# Fitting an antibody around an arginine and its acidic neighbors

An arginine on a strand near the target's N terminus stands out in a site rich in aspartate and glutamate. The target is an HTH cro/C1-type domain-containing protein from Desulforamulus, and the binder is an antibody Fv. All structures and binding effects here are computed estimates that no experiment has tested.

Target sequence: MVMQLRSLLKHIVDDRGLSIQQVAKDIDYDINAVEELYYDEMDCYPRELVAKLCTYLGIPVSDLFGLEGE

Starting Fv: VH: QVQLVQSGAEVKKPGASVKVSCKASGYNFRDHRINWVRQATGQGLEWMGGMAPYNGKAGYAQKFQGRVTMTTNTAISTAYMELSSLRSEDTAVYYCVRKAPKYRGKGVLYYYDPWGQGTLVTVSS VL: QSVLTQPPSASGTPGQRVTISCSGSSSNIGSGLVSWYQQLPGTAPKLLIYSNSNRPSGVPDRFSGSKSGTSASLAIGGLQSEDEADYYCAATPSNNRHVLVFGGGTRLTVL

A model of the two together, with the target as the first chain:
């Protein structure tokens, strides 16, 4: 069985009380792309977006994503 | 408490259109996809499509492509399914259902809950 | 005409364990995640099992799900008269996470 890769960005951002509009502004990245990842609707992940988010949030890449299929 | 409450039963003639509403409460409407599933009398469940409220993008089962439109009004937390060019075979109960995440440690699982109560659409001449 | 195949009916007596099968293909059950729904007469479907084997809060532990290869199974232990219902499997294929395909349903009769 192939597990499904899912974005955990919403969970992280909401838990910290951040708005996605502020996150997109602070990392200087297209709000539509950040929003797409936030809602777990993005199918292809840009390297720059992932790097900026992990740097901004102070998390490893492994915290940004989870697997569905357990 | 999360609820989906649907509009009332409809009777339509062949060739007409129907628009069923699904009002959500108990969660942030933009957060989760809404799916539509129908069930003809005495028959099984059939997925029609789903849509993401935050951007309004929808995907439809091929069988309904060209006849179905799924939209939202986020200001009132309501999803809509419109089916056009109705035929007698479209007589069914139409359900909306939320697709939601459950976070578990560093993982996530998705589930379909709750379902709306259903809307009977009868197509008869 | 359903994508997933279920027996049209099943039966048991109170206290028995019954199993409802759901047969698919490599493109749905084999590659994806299975859920199960209970539909009591005249009501909307209710989630029983999601992601192959997980029970939501409020579903008794006598309901269990499993998946092997291209098939899935719902087991109902300690059968009760209120379990008389239609049961549907569904799958979300791995190559399109937004799709839900259903089995034809199994009518469970409790004798």
């Amino acid at each position: 069985m192939v597990m499904q890769l899912r974005s955990l960005l919403k969970h992280i951002v909401d838990d910290r009380g951040l708005s996605i509009q502020q996150v997109a502004k602070d990392i200087d990245y297209d709000i539509n792309a950040v929003e797409e990842l936030y809602y777990d609707e993005m199918d292809c992940y840009p390297r720059e977006l992932v790097a900026k988010l992990c740097t901004y949030l102070g998390i490893p890449v492994s915290d940004l994503f989870g697997l569905e299929g357990e | 408490q999360v609820q989906l409450v649907q509009s009332g039963a409809e009777v339509k003639k062949p060739g007409a259109s129907v628009k069923v509403s699904c009002k959500a409460s108990g969660y942030n409407f933009r957060d989760h996809r809404i799916n539509w599933v129908r069930q003809a009398t005495g028959q099984g469940l059939e997925w029609m499509g789903g849509m993401a409220p935050y951007n309004g993008k929808a995907g439809y089962a091929q069988k309904f492509q060209g006849r179905v439109t799924m939209t939202t009004n986020t200001a009132i937390s309501t999803a809509y399914m419109e089916l056009s060019s109705l035929r007698s075979e479209d007589t069914a109960v139409y359900y909306c259902v939320r697709k939601a995440p459950k976070y578990r440690g560093k993982g996530v699982l998705y589930y379909y809950d709750p379902w709306g109560q259903g809307t009977l659409v009868t197509v008869s001449s | 005409q359903s994508v997933l195949t279920q027996p049209p009916s099943a039966s048991g007596t109170p206290g028995q364990r019954v199993t409802i099968s759901c047969s698919g293909s490599s493109s749905n059950i084999g590659s994806g995640l299975v859920s199960w729904y209970q539909q009591l007469p005249g009501t909307a479907p209710k989630l029983l099992i999601y992601s192959n084997s997980n029970r939501p809060s409020g579903v008794p532990d006598r309901f269990s799900g499993s998946k092997s290869g291209t098939s899935a199974s719902l087991a109902i232990g300690g059968l009760q008269s209120e379990d008389e219902a239609d049961y549907y499997c569904a799958a979300t294929p791995s190559n399109n996470r937004h799709v839900l395909v259903f089995g034809g349903g199994t009518r469970l009769t409790v004798l």

Numbering runs sequentially along each chain. Binder residues are labeled VH or VL, and each variant is compared with the parent sequence, the best design so far.

## CDR-H1 and CDR-H2 against the helices

Per the model, VH R30F moves binding neither up nor down. This CDR-H1 arginine forms a salt bridge with target E35, whereas phenylalanine rests against target Y39. The aromatic contact may offset the lost charge pair. The parent sequence keeps its arginine.

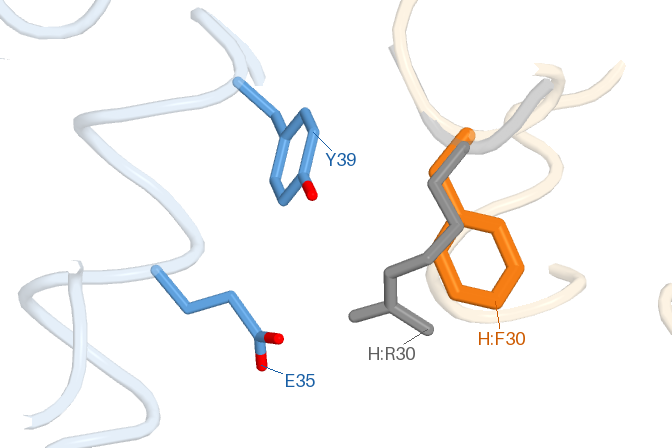
VH R30F with target E35 and Y39, showing the old side chain in gray, the new one in orange and target residues in blue. Here and below, any dashes link polar atoms that lie close in one sampled model; the text counts only contacts that most of the models share.

With VH Y54N and VL S51A installed, the Fv is predicted to be an inferior binder. The CDR-H2 tyrosine spans target E35, Y39 and E41, while asparagine reaches only Y39. VL S51 in CDR-L2 only grazes the target, and alanine makes no lasting contact. The lost ring is the likelier cause, and a new salt bridge from VH K57 to target E36 apparently cannot compensate.

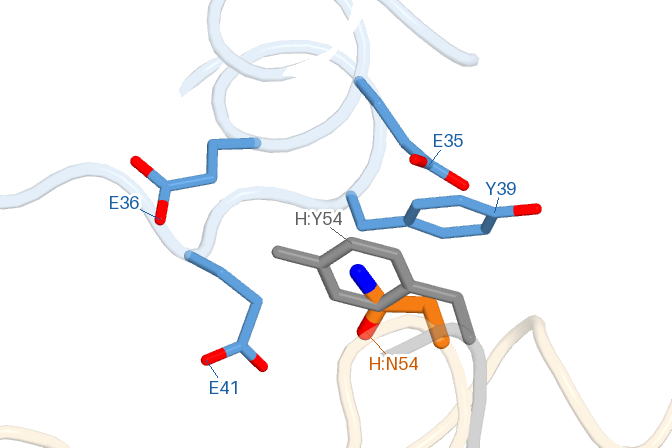
VH Y54N with target E35, E36, Y39 and E41.

## CDR-H3 along the strands

For VH R30I with VH Y110D, the computed verdict is a gain. Isoleucine gives up the bridge to target E35 and only brushes Y39. In CDR-H3, VH Y110 lies against target R6 and E68 and hydrogen-bonds to D40 and E68. Aspartate instead forms a salt bridge with R6, although it sits near the like-charged E68.

VH K99 no longer crowds target R6 with positive charge, and VH K106 and V108 gain backbone hydrogen bonds to target L67. The aspartate may help seat the loop, though this pair does not isolate it. Both changes enter the parent sequence.

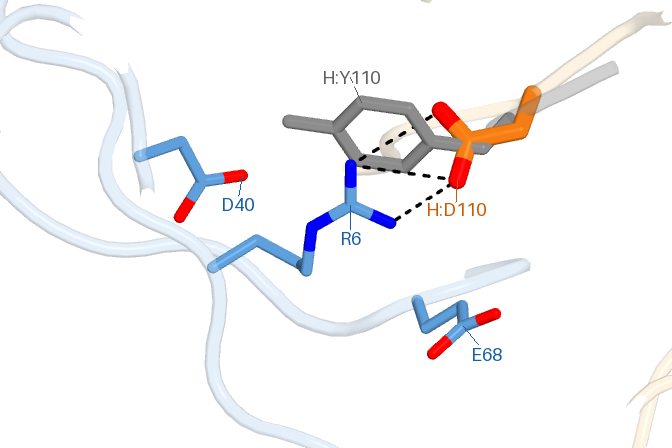
VH Y110D with target R6, D40 and E68.

The VH D31E, VH K106G variant is thought to be less able to bind. In CDR-H1, glutamate keeps the salt bridge to target K10 and adds contact with Y39, but approaches the acidic D14. In CDR-H3, glycine loses lysine's bridge to target D63 and its hydrogen bonds to the S62 and L67 backbones. Either change could be responsible.

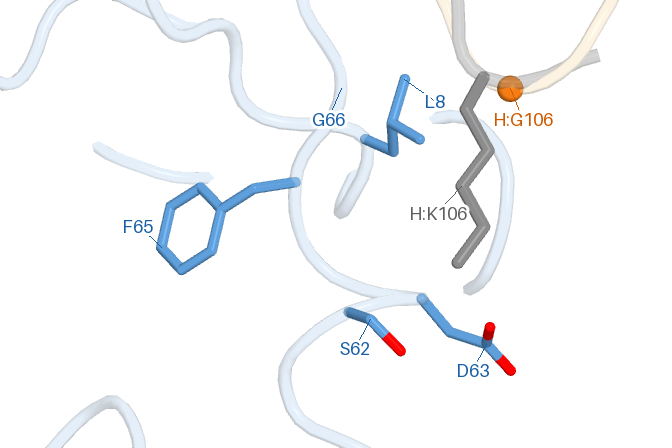
VH K106G with target L8, S62, D63, F65 and G66.

VH K106T with VL S31I impairs predicted binding. Threonine, short and uncharged, loses the same links to target S62, D63 and L67. In CDR-L1, isoleucine touches target M1 just as serine does, so suspicion falls mainly on the missing lysine.

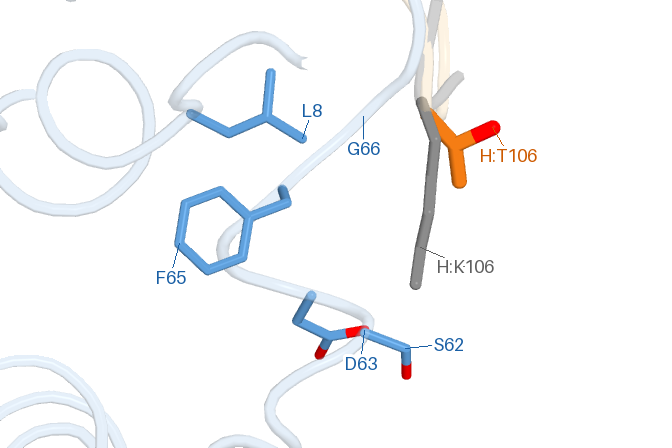
VH K106T with target L8, S62, D63, F65 and G66.

After VH D110N and VL L33M, modeled binding moves downward. Methionine preserves the CDR-L1 leucine's contacts with target E68 and G69. Asparagine hydrogen-bonds to E68 but loses the salt bridge to R6, and VH K99 again lies near that arginine. Since asparagine is about the size of aspartate, this suggests that the charge matters.

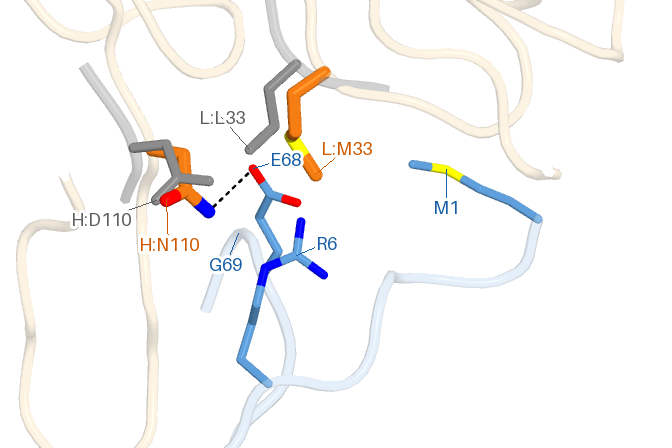
VL L33M and VH D110N with target M1, R6, E68 and G69.

With VH D110Y and VL S31I in place, the Fv is expected to be a poorer binder. Tyrosine recovers its original contacts, but the bridge to target R6 disappears, as do the backbone bonds from VH K106 and V108 to target L67. The VL isoleucine touches target V2 rather than M1. Despite that second change, the reversal supports a role for aspartate in positioning CDR-H3.

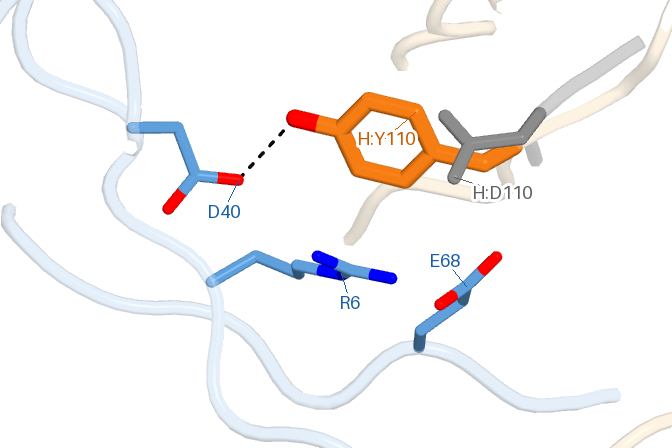
VH D110Y with target R6, D40 and E68.

For VH R33Y with VH D110F, the predicted verdict is a large loss. In CDR-H1, tyrosine replaces a salt bridge to target E41 with hydrogen bonds to R6 and E41. Phenylalanine lies against target R6 and E68 without pairing with either charge, and VL H98 loses its hydrogen bond to E41. Removing two salt bridges together plausibly explains the size of the drop.

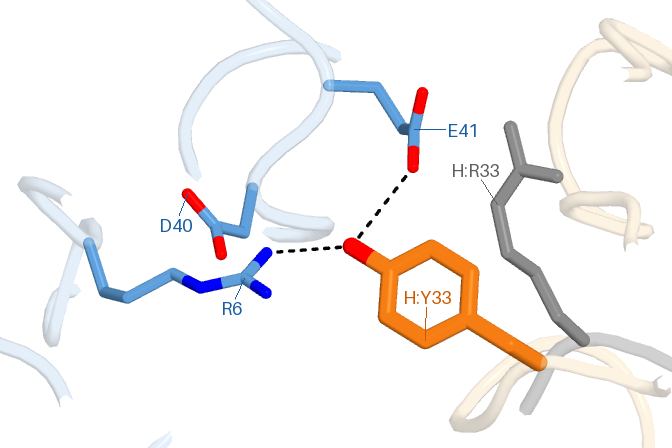
VH R33Y with target R6, D40 and E41.

The VH Y103S variant is predicted to be far less able to bind. This CDR-H3 tyrosine covers target L8, whereas serine makes no stable contact. VL R97 also stops leaning on target R6. As the only change, it argues that a large side chain is needed over the hydrophobic leucine.

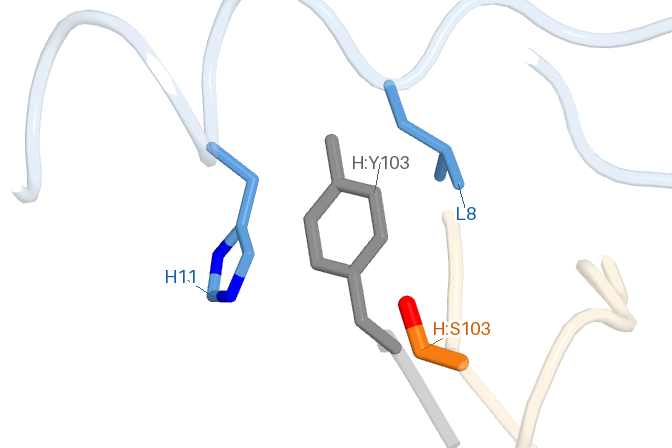
VH Y103S with target L8 and H11.

VH V108L with VL S31D weakens computed binding. Leucine keeps the contact with target R6 and adds L8, but loses valine's backbone hydrogen bonds to L67 and G69. VH K106 loses its bond to target L67 too, and the VL aspartate only skims target M1 and V2. Valine's branched shape favors an extended backbone, which may be worth more here than extra bulk.

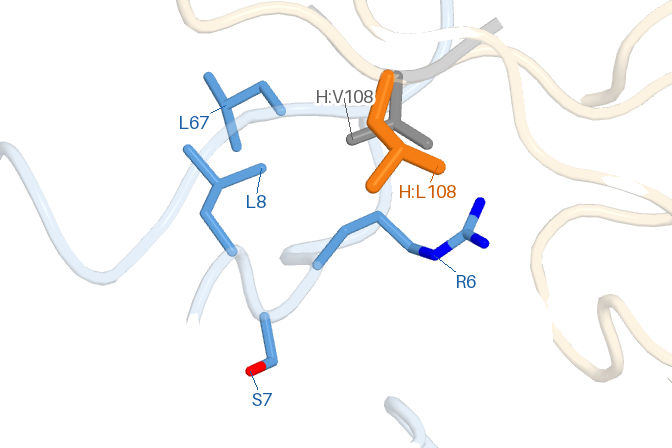
VH V108L with target R6, S7, L8 and L67.

## CDR-L1 and CDR-H1 on the flanks

Per the model, VH I30K with VL L33W moves binding upward. Lysine settles against target Y39, which isoleucine only brushes. Tryptophan retains leucine's contacts with target E68 and G69, extends to M1 and M3, and hydrogen-bonds to E68. Its broad ring and polar NH seem suited to this mix of methionines and acid, though the credit cannot be divided between the changes. Both join the parent sequence.

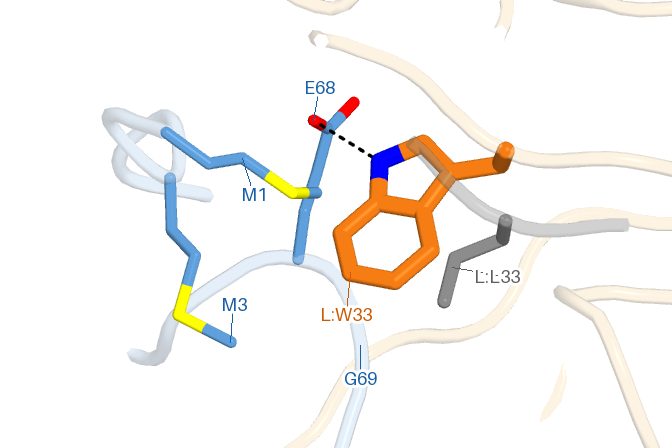
VL L33W with target M1, M3, E68 and G69.

With VH D31P installed, the Fv is predicted to be a much inferior binder. Proline touches target K10 and Y39 but cannot form aspartate's salt bridge to K10. Hydrogen bonds from VL W33 to target E68 and from VL H98 to target E41 also vanish. Beyond the lost charge, proline's rigid backbone may shift how the whole Fv sits.

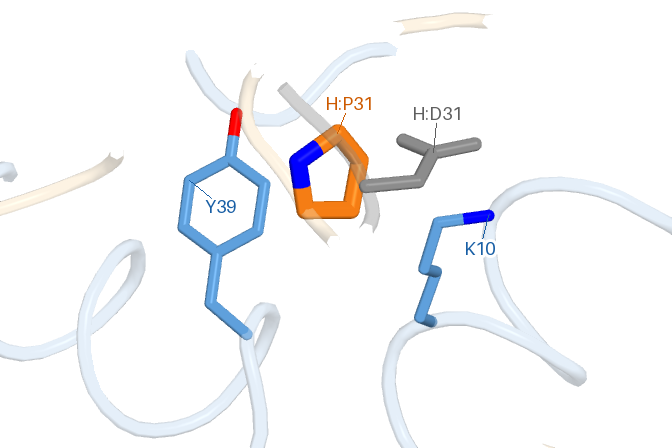
VH D31P with target K10 and Y39.

## The middle of CDR-H3 beside the C-terminal strand

For VH G107S, the computed verdict is a gain. Glycine and serine both make only glancing contact near target L67 and G69, and elsewhere VH Y54 picks up target E36. These contacts do not readily explain the result, although replacing glycine may steady the loop. Serine enters the parent sequence.

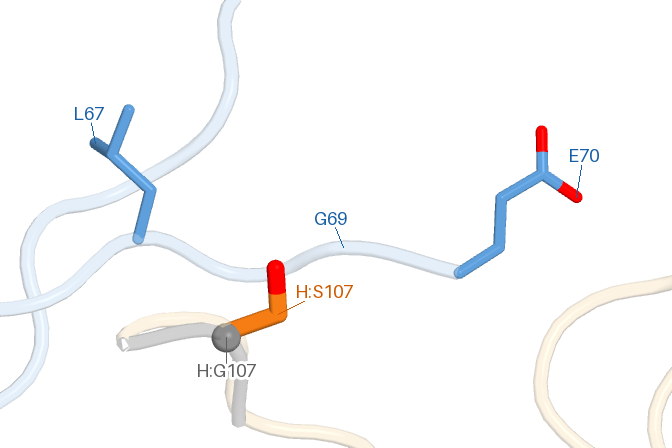
VH G107S with target L67, G69 and E70.

The VH D31L, VH K106I variant is expected to be far less able to bind. Leucine touches target K10 and Y39 without a salt bridge. Isoleucine keeps the backbone bond to target L67 but loses lysine's contacts with L8, S62 and D63, while VL W33 slips off target M3. Hydrophobic side chains appear to be poor substitutes for this pair of charges.

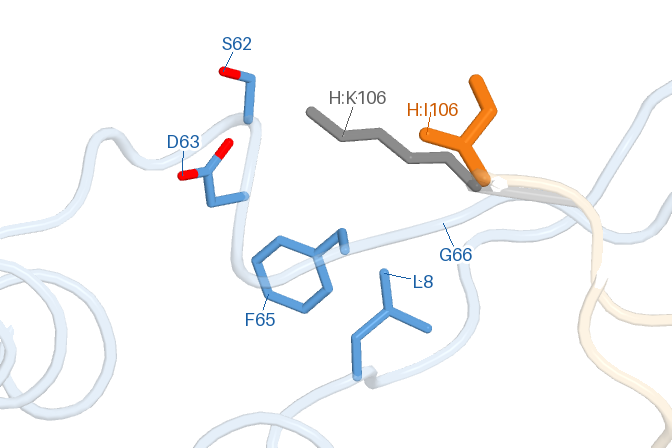
VH K106I with target L8, S62, D63, F65 and G66.

VH K106N impairs predicted binding. Asparagine also preserves the backbone bond to target L67 while losing L8, S62 and D63. With no other change involved, this points to the lysine side chain itself, whose length and positive charge are missing from every replacement tried.

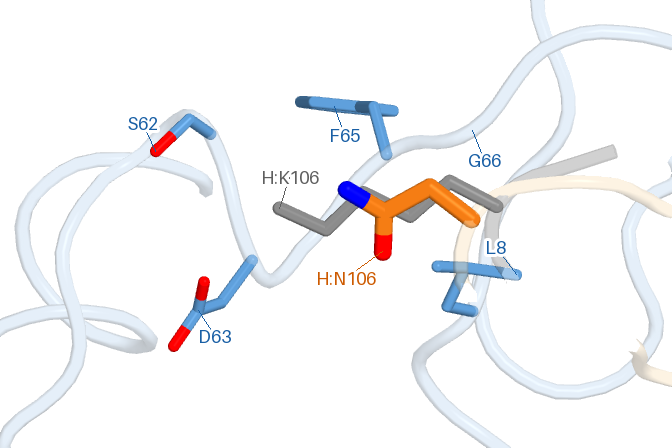
VH K106N with target L8, S62, D63, F65 and G66.

## The whole interface

The best design carries VH R30K, G107S and Y110D, together with VL L33W. It is predicted to bind far better than the starting Fv, and its interface is modeled with confidence.

Final Fv: VH: QVQLVQSGAEVKKPGASVKVSCKASGYNFKDHRINWVRQATGQGLEWMGGMAPYNGKAGYAQKFQGRVTMTTNTAISTAYMELSSLRSEDTAVYYCVRKAPKYRGKSVLDYYDPWGQGTLVTVSS VL: QSVLTQPPSASGTPGQRVTISCSGSSSNIGSGWVSWYQQLPGTAPKLLIYSNSNRPSGVPDRFSGSKSGTSASLAIGGLQSEDEADYYCAATPSNNRHVLVFGGGTRLTVL

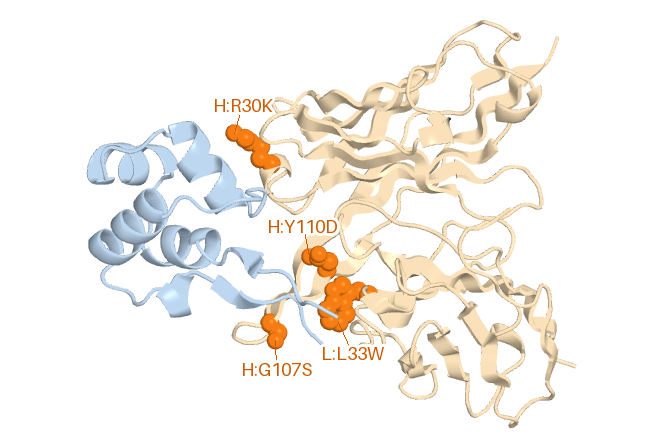
The final complex, with the target in pale blue, the binder in pale orange and side chains that differ from the start as orange spheres.

The predictions favor matched charges across this site: VH D110 against target R6, VH D31 against K10, VH R33 against E41 and VH K106 against D63. They also favor large aromatics, with VH Y103 over target L8 and H11, VH Y54 across E35, E36, Y39 and E41, and VL W33 between the two ends of the target chain. Single changes test only VH D31, Y103 and K106 among these, so the rest are less certain.

CDR-H3 fares best in the models with serine at VH 107 and valine at VH 108, its backbone bonded to target L67 and G69. VH 30 appears more tolerant. The predictions advise against neutralizing the salt bridges, shrinking the aromatics, placing proline at VH 31, or adding bulk at the cost of those backbone bonds.